Side-chain preferences of a nanobody against ribosomal protein eL18

The target was large ribosomal subunit protein eL18 from Candidatus Bathyarchaeota.

Target sequence: MKNPELVSTIRALEKASRGGAALWRALAEELKRPRRARAEVNLSRIDRHSKEGDVIAVPGKVLGSGALSHPLTIAAFSFSRTARQKIHQSDGKAITLRELLSSNVEPSRIKILK

Starting nanobody, numbered sequentially along the chain: QVQLQESGGGLVQAGGSLRLSCTTSGFDVFALRMSWFRQAPGEEREFVGAIRSVSGKTDYADSVKGRFTISRDNAKNTFYLQMNSLKTEDTAVYYCARSARYSRDGPYDVWGQGTQVTVSS

Modelled complex:
């Protein structure tokens, strides 16, 4: 049986992509990849490719290796416990991709990192 | 697009208290710092105080320290300015603003429409 949260997240992203924003389709397509090909991104990589106040979308899991030197909003399918703790300690936000969808954010202001 | 809406302004006697609310139209992924400003007629807009959205740490202008308190309710997408020991010089239109940065100087890219506070002697 496939992960029901993953299936639900993919469906929500595909529904949102019908509104024309390519970002949601790109995230959905990355999540549809086989498990071994899905993104697993450490905080150190996120830190190197971001600046204060960025909104980062990871189509996969955020892992807790490394540190954040600035606050970010990070959206992902899932987070390790350590990643959530470090994000909060850096005064940033860890949210799900579904929560990102329910926000009023302009898709062009979101950076995908995989 | 996120919108901010202030409420709770009004007329109050000096020494009194008033609580302002600032509600966002939805979950604001860019908001790292939420601030209150005020502007009296013919004056420049003045920083009053701010709260960091995640940690809840606050900072205030010297003119309001000890009298004003900022708090938040994330479940309601609302943050508050509790104003105590009000003085006539606190009379102004009060605005809330959000920033994706922690600098007091901004930039502030979303502003509310403002709510009038009038303190009578």
């Amino acid at each position: 049986m496939k992960n029901p949260e993953l299936v639900s997240t993919i469906r929500a992203l595909e529904k949102a992509s019908r509104g024309g924003a390519a970002l949601w389709r790109a995230l959905a397509e990355e999540l549809k990849r086989p498990r071994r090909a899905r993104a697993e991104v450490n905080l150190s990589r996120i830190d190197r490719h971001s600046k204060e106040g960025d909104v980062i979308a990871v189509p996969g899991k955020v892992l807790g290796s490394g540190a954040l030197s600035h606050p970010l909003t990070i959206a992902a399918f899932s987070f390790s416990r350590t990643a959530r703790q470090k994000i909060h300690q850096s005064d940033g936000k860890a949210i799900t991709l579904r929560e990102l969808l329910s926000s009023n954010v302009e898709p062009s202001r979101i950076k995908i990192l995989k | 697009q996120v919108q901010l809406q202030e409420s709770g302004g009004g007329l109050v006697q000096a020494g009194g208290s008033l609580r302002l609310s600032c509600t966002t139209s939805g979950f604001d992924v860019f908001a790292l710092r939420m601030s209150w400003f005020r502007q009296a007629p013919g004056e420049e807009r003045e920083f009053v105080g701010a709260i960091r959205s995640v940690s809840g740490k606050t900072d205030y202008a010297d003119s309001v320290k000890g009298r004003f308190t900022i708090s938040r309710d994330n479940a309601k997408n609302t943050f508050y300015l509790q104003m105590n020991s009000l003085k006539t010089e606190d009379t102004a239109v009060y605005y809330c603003a959000r920033s994706a940065r922690y600098s007091r100087d901004g930039p502030y890219d979303v502003w509310g429409q403002g709510t009038q506070v009038t303190v009578s002697s």

All structures and binding outcomes here came from a prediction model, and none was measured.

The first candidate combined F30Y in CDR1 with S55T in CDR2. Phe30 rested against the target's Val55, Val105 and Arg109, while Ser55 hydrogen-bonded to target Asp91 through both backbone and side chain. Predicted binding after these substitutions was worse than that of the starting design, which was kept. The model could not place this variant reliably, so there were no new contacts to interpret, and either substitution could have been responsible.

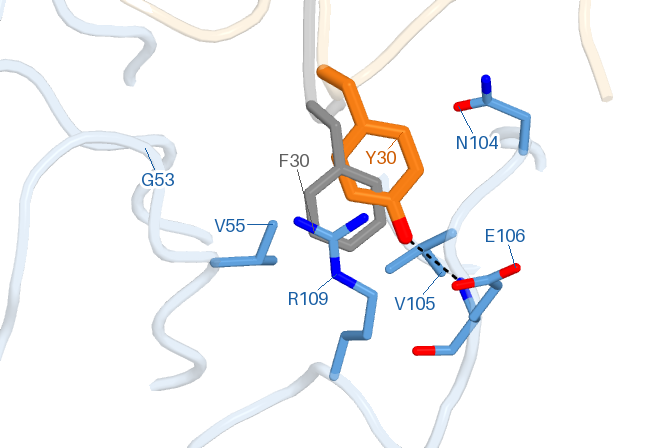
F30Y near target Val55, Val105 and Arg109, with the old side chain in gray, the new one in orange and target residues in blue. In every panel, a dashed line is a polar contact in that particular model; the description keeps to bonds found in a majority of the models.

The next candidate paired F30L with R33L. Phe30 had the contacts just described, and binder Arg33 had no consistent partner on the target. Bearing these substitutions, the binder was predicted to bind far more strongly, and it became the best design so far. Leu30 kept target Val105 and Arg109 but let go of Val55, Leu33 made no lasting contact, and binder Val29 gained packing against target Ile95. A smaller side chain at 30 may have let CDR1 settle better, although an indirect effect of R33L could not be excluded.

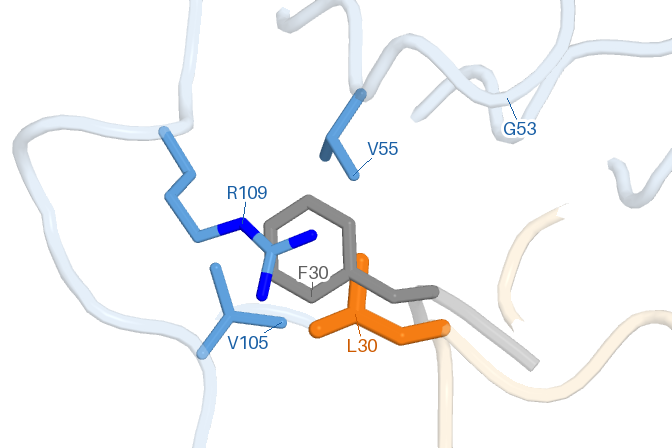
F30L beside target Val55, Val105 and Arg109.

On that background, A100L and Y102F were made in CDR3. Ala100 only grazed target Gly53 and Arg109. Tyr102 lay against target Pro71 and Asp91, hydrogen-bonded to the Asp91 backbone, and made a backbone hydrogen bond to Glu52. By the prediction, the pair left the binder binding far less tightly. No dependable bound structure emerged, so the effect of extra bulk at 100 could not be separated from that of the missing hydroxyl at 102.

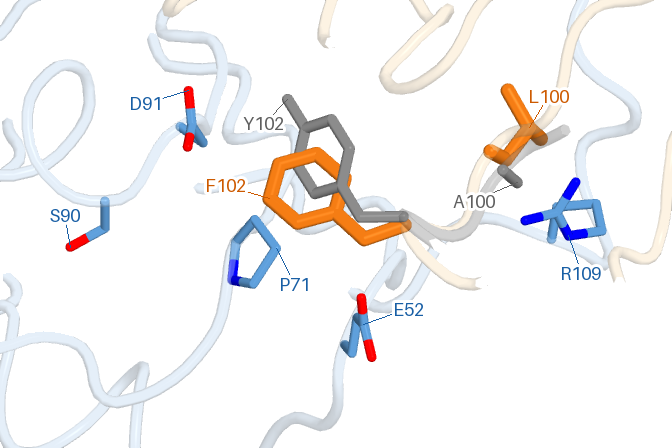
Y102F and A100L with target Glu52, Pro71, Asp91 and Arg109.

L30Y was then tried with S53D in CDR2. Leu30 touched target Val105 and Arg109, and Ser53 just brushed target Lys93. Binding-wise, the variant was predicted to be severely impaired, and its position on the target was uncertain. Both candidates carrying Tyr30 had now lost ground, which suggested that a large, hydroxyl-bearing ring suited this site poorly, but neither tested it alone.

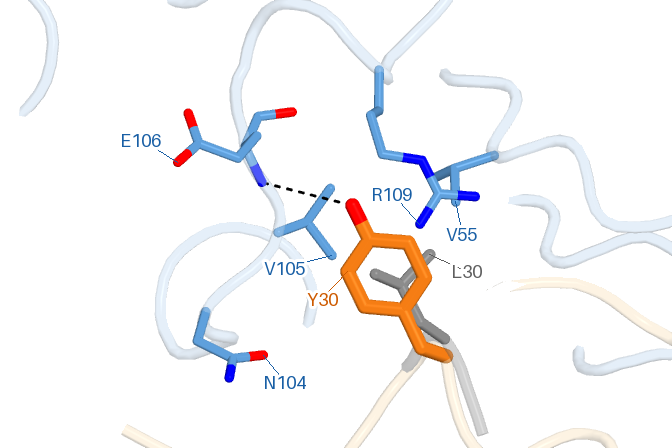
L30Y among target Val55, Val105, Glu106 and Arg109.

Another candidate joined F27P in CDR1 to Y102W. Phe27 leaned on target Ile95 and Glu99, and Tyr102 engaged target Glu52, Pro71 and Asp91. Per the model, binding moved downward relative to the best design so far. Pro27 had no stable contact with the target. Trp102 kept the backbone bond and packed against all three of tyrosine's partners, but lacked the hydrogen bond to Asp91. Lost packing at 27, proline's constraint on the loop or the size of the indole could each have contributed.

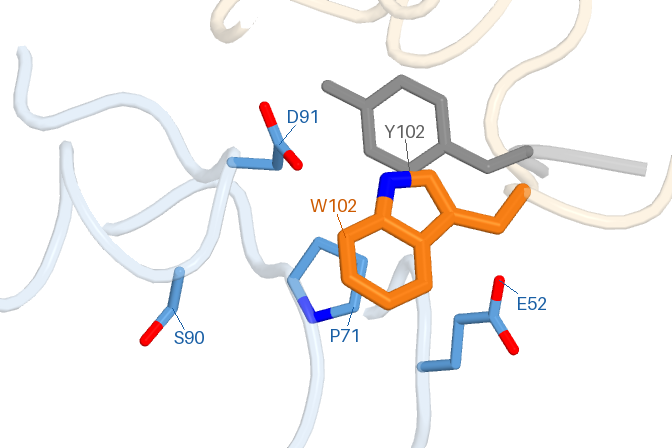
Y102W with target Glu52, Pro71 and Asp91.

S55N changed only the CDR2 serine that hydrogen-bonded to target Asp91. Computed binding after S55N was far worse than that of the best design so far, and the model found no convincing way to dock the variant. Asparagine can also donate hydrogen bonds, but its amide lies farther from the backbone than serine's hydroxyl, so the site probably depended on a short donor with the proper geometry.

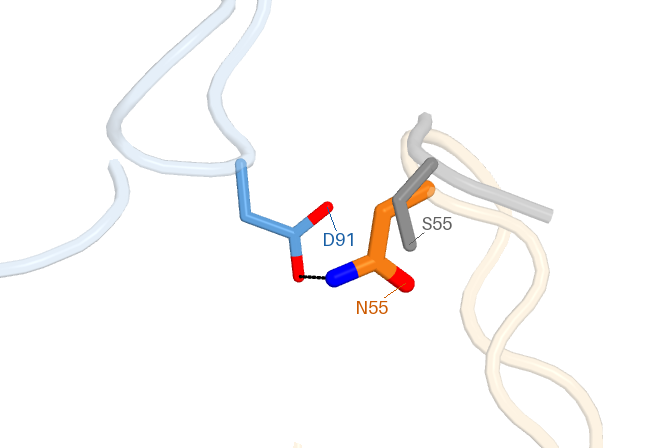
S55N next to target Asp91.

V29L altered a CDR1 residue that made a backbone hydrogen bond to target Thr73 and nestled among target Ile95, Ser103 and Val105. Bearing this substitution, the binder was expected to bind much less strongly. The modelled complex was too uncertain to yield contacts. Since leucine is also hydrophobic, the likely problem was shape: it is longer than valine and branches farther from the backbone.

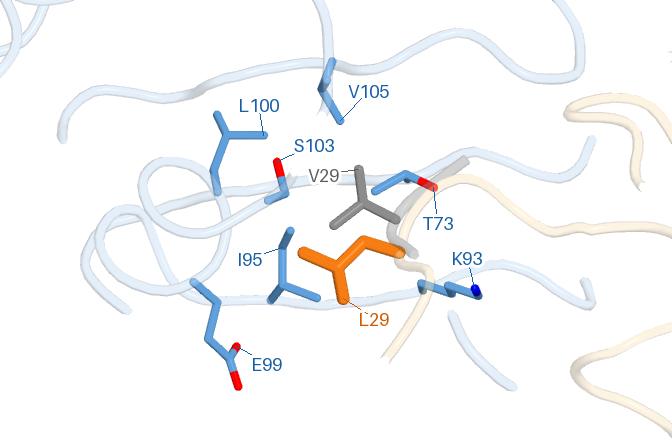
V29L among target Thr73, Ile95, Ser103 and Val105.

A100L was next combined with Y102R. Ala100 lay at the fringe of target Gly53 and Arg109, and Tyr102 met target Glu52, Pro71 and Asp91. In the model, these substitutions left the binder holding the target far less tightly. Arg102 kept the backbone bond and packing and added a salt bridge to Glu52, while Leu100 still hardly reached the target. However, target Arg109 lost both its packing with binder Leu30 and its salt bridge with binder Asp109. Leu100 may have disturbed that arginine, which would fit both candidates that carried it, though it was never isolated.

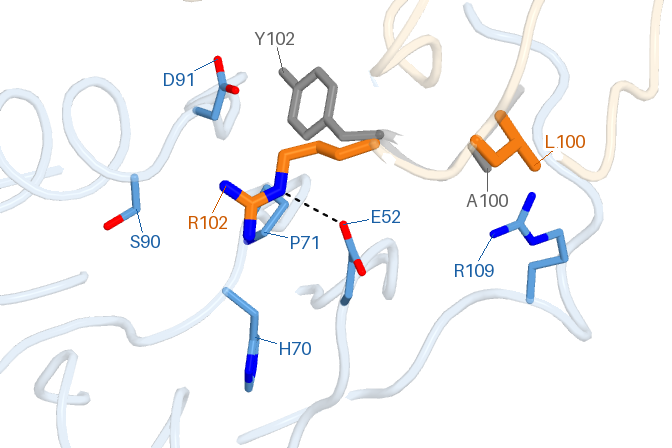
Y102R and A100L with target Glu52, Pro71, Asp91 and Arg109.

Y102A removed the ring that lay against target Pro71 and Asp91. Binding-wise, the Y102A variant was impaired in the prediction. Ala102 retained only the backbone hydrogen bond to target Glu52, which suggested that a methyl group was too small to cover this surface.

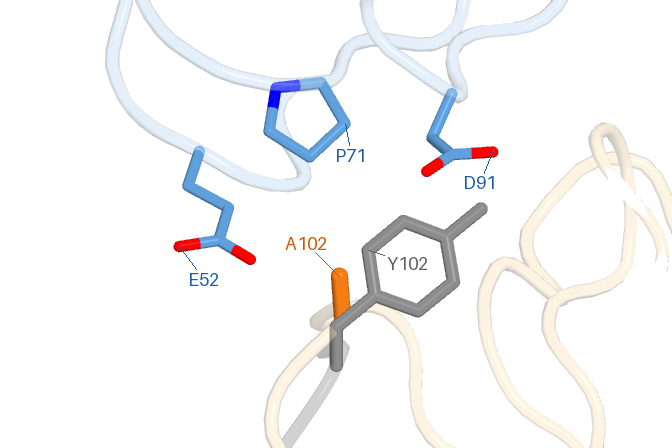
Y102A near target Glu52, Pro71 and Asp91.

Y102H exchanged the same tyrosine, on target Pro71 and Asp91, for a smaller ring. Per the model, binding fell relative to the best design so far. His102 preserved that packing and the backbone bond to target Glu52, though not the hydrogen bond to Asp91. The polar imidazole may have been a poorer partner for the nonpolar ring of Pro71.

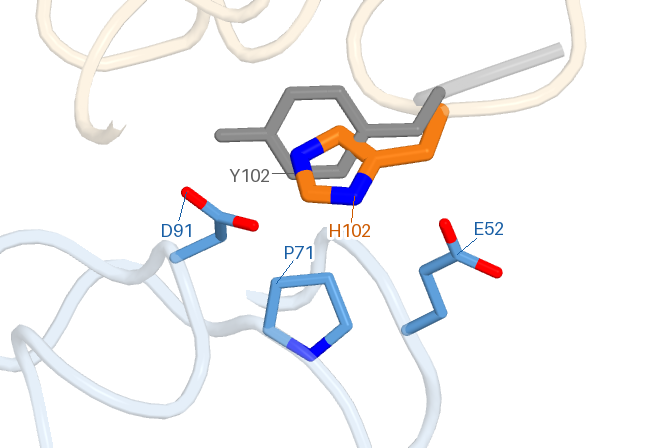
Y102H near target Glu52, Pro71 and Asp91.

V29Q replaced the valine that sat among target Ile95, Ser103 and Val105. Predicted binding after V29Q was far worse than that of the best design so far, and no trustworthy arrangement of the complex was obtained. Glutamine is both longer and more polar than valine, and either property could have been unwelcome in a snug, largely hydrophobic site.

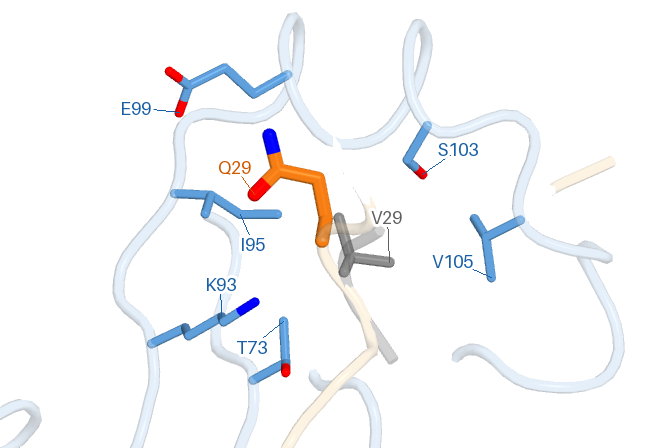
V29Q among target Thr73, Ile95, Ser103 and Val105.

A31Y enlarged a CDR1 residue whose contact was a backbone hydrogen bond to target Lys93. Bearing A31Y, the binder was modelled as binding far less strongly, and it could not be positioned with any certainty. A backbone hydrogen bond requires close approach, so there may simply have been no room for a tyrosine ring.

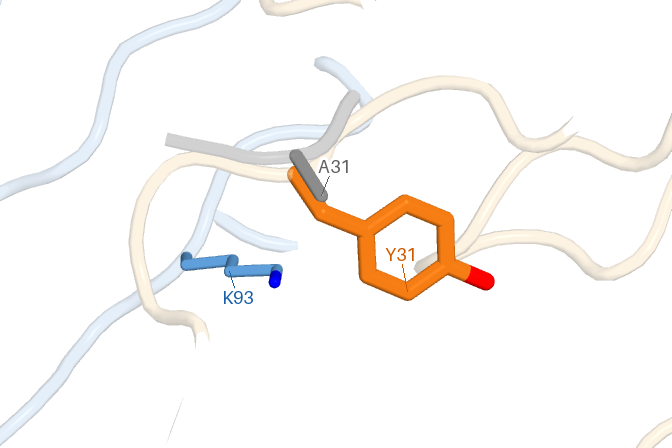
A31Y beside target Lys93.

Y102K put a flexible, positive side chain where tyrosine had contacted target Glu52, Pro71 and Asp91. Going by the prediction, it left the binder binding less tightly. Lys102 kept the backbone bond and lay along Glu52 and Pro71, but it lost Asp91, against which binder Arg52 now packed. Lysine formed no salt bridge with either acidic residue, so its charge probably brought little in return.

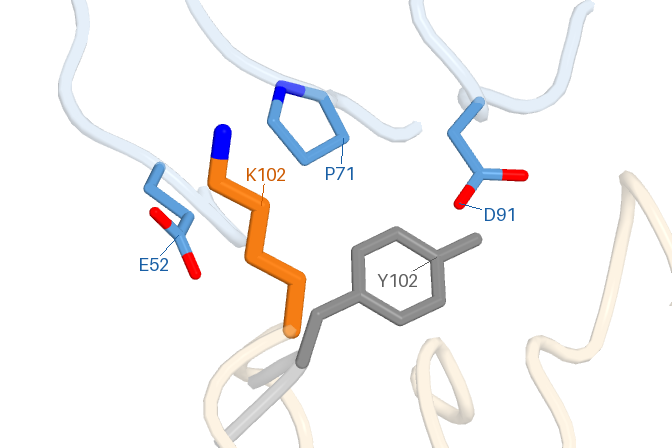
Y102K near target Glu52, Pro71 and Asp91.

Y102L swapped that tyrosine, with its packing and its hydrogen bond to the target's Asp91 backbone, for a branched aliphatic residue. Binding-wise, the variant was predicted to be improved, and it became the best design so far. Leu102 held on to target Pro71 and Asp91 and kept the backbone bond to Glu52, while binder Arg101 gained packing against Glu52. Tyrosine's side-chain hydrogen bond was evidently dispensable. Taken with alanine, histidine and lysine, the result suggested that nonpolar coverage of moderate size mattered more.

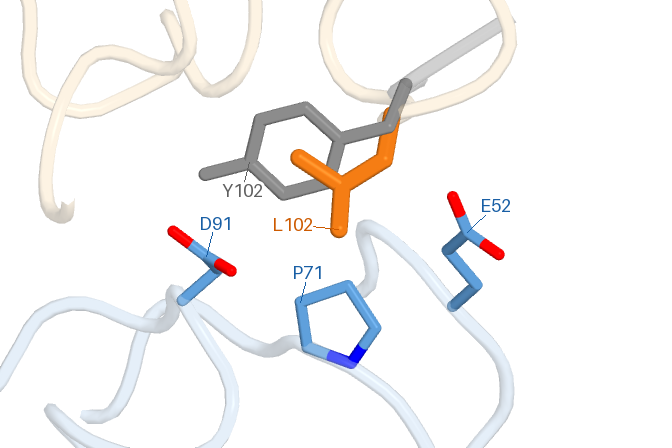
Y102L near target Glu52, Pro71 and Asp91.

With Leu102 carried forward, the next substitution was V29T. In this design Val29 touched target Ile95 and Ser103 and made its backbone bond to Thr73. Per the model, binding moved sharply downward. Thr29 kept all those contacts, while binder Phe27 lost target Ile95 and binder Leu32 picked up target Lys93. These shifts did not explain so large a drop. Threonine nearly matches valine in shape, so the cost of burying a hydroxyl was a plausible cause.

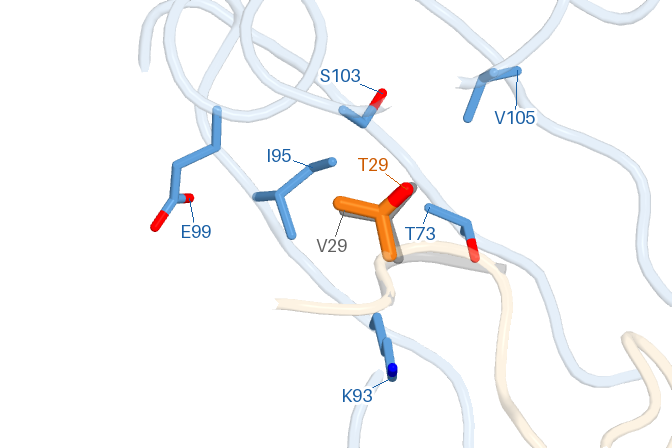
V29T among target Thr73, Ile95 and Ser103.

A100D introduced a negative charge where alanine had only skimmed target Gly53 and Arg109. Computed binding after A100D was better than that of the best design so far, and the substitution was kept. Asp100 formed a salt bridge with target Arg109, although binder Phe27 no longer touched target Ile95. The gain probably came from turning a marginal contact into a charge pair, which neither alanine nor leucine could offer.

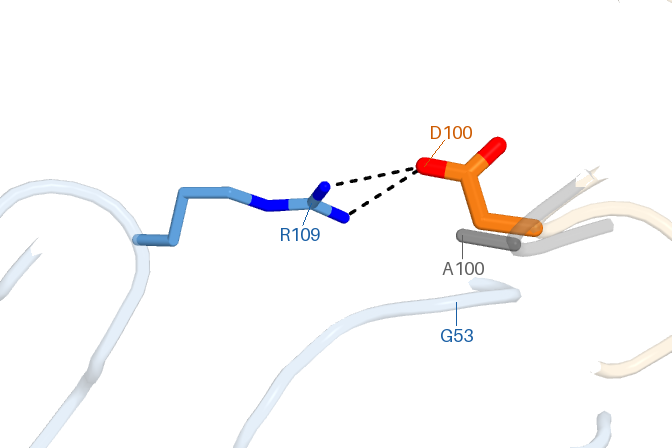
A100D with target Gly53 and Arg109.

L32M changed the CDR1 leucine that rested on target Pro71. Bearing L32M, the binder was predicted to bind with about the same strength, so Leu32 stayed. Met32 contacted target Leu72 and Thr73 instead, apparently trading one packing arrangement for another of similar worth.

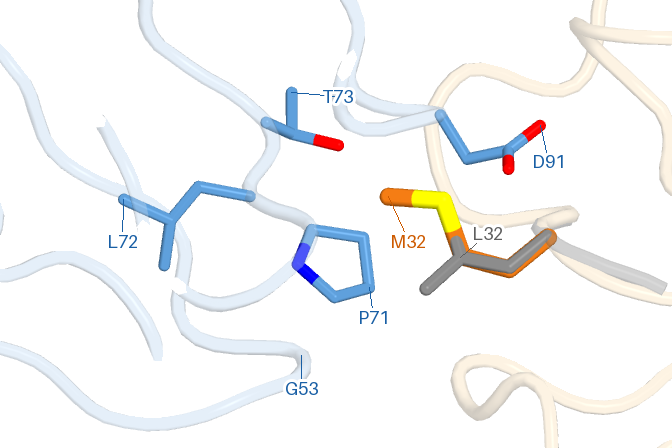
L32M near target Pro71, Leu72 and Thr73.

The best design overall carried F30L, R33L, A100D and Y102L. It was predicted to bind far better than the start, with a confidently modelled interface.

Final sequence: QVQLQESGGGLVQAGGSLRLSCTTSGFDVLALLMSWFRQAPGEEREFVGAIRSVSGKTDYADSVKGRFTISRDNAKNTFYLQMNSLKTEDTAVYYCARSDRLSRDGPYDVWGQGTQVTVSS

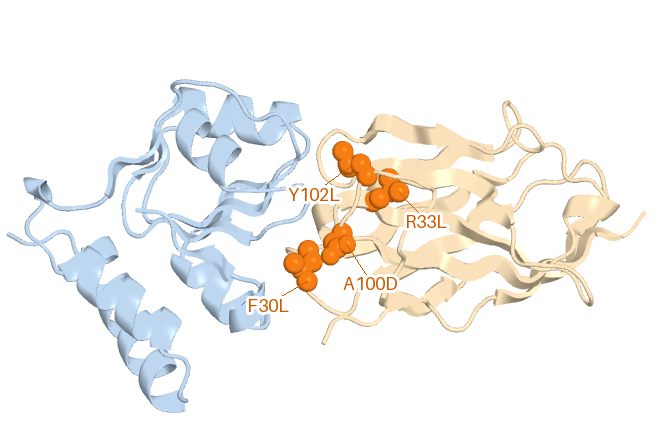
The whole final complex, with the target in pale blue, the binder in pale orange and side chains that differ from the start as orange spheres.

For this target, the predictions favored a closely fitting CDR1, held by backbone hydrogen bonds from binder Asp28 and Ala31 to target Lys93 and from binder Val29 to target Thr73. Position 29 needed a compact, nonpolar side chain, with valine far ahead of leucine, glutamine and threonine, and position 31 did much better with alanine than with tyrosine. Leucine at 30, against target Val105 and Arg109, was favored in combination with Leu33. Position 32 accepted either leucine or methionine.

In CDR2, the favored design met target Asp91 with a salt bridge from Arg52, packing from Val54 and hydrogen bonds from the short Ser55. In CDR3, the predictions preferred aspartate at 100 to pair with target Arg109, and a medium-sized hydrophobic residue, leucine, at 102 to cover target Pro71 and Asp91. They argued against extra length or polarity at 29, a bulky ring at 31, asparagine at 55, and alanine, histidine or lysine at 102. Tyrosine at 30 and leucine at 100 also looked worth avoiding, though that evidence came only from paired substitutions.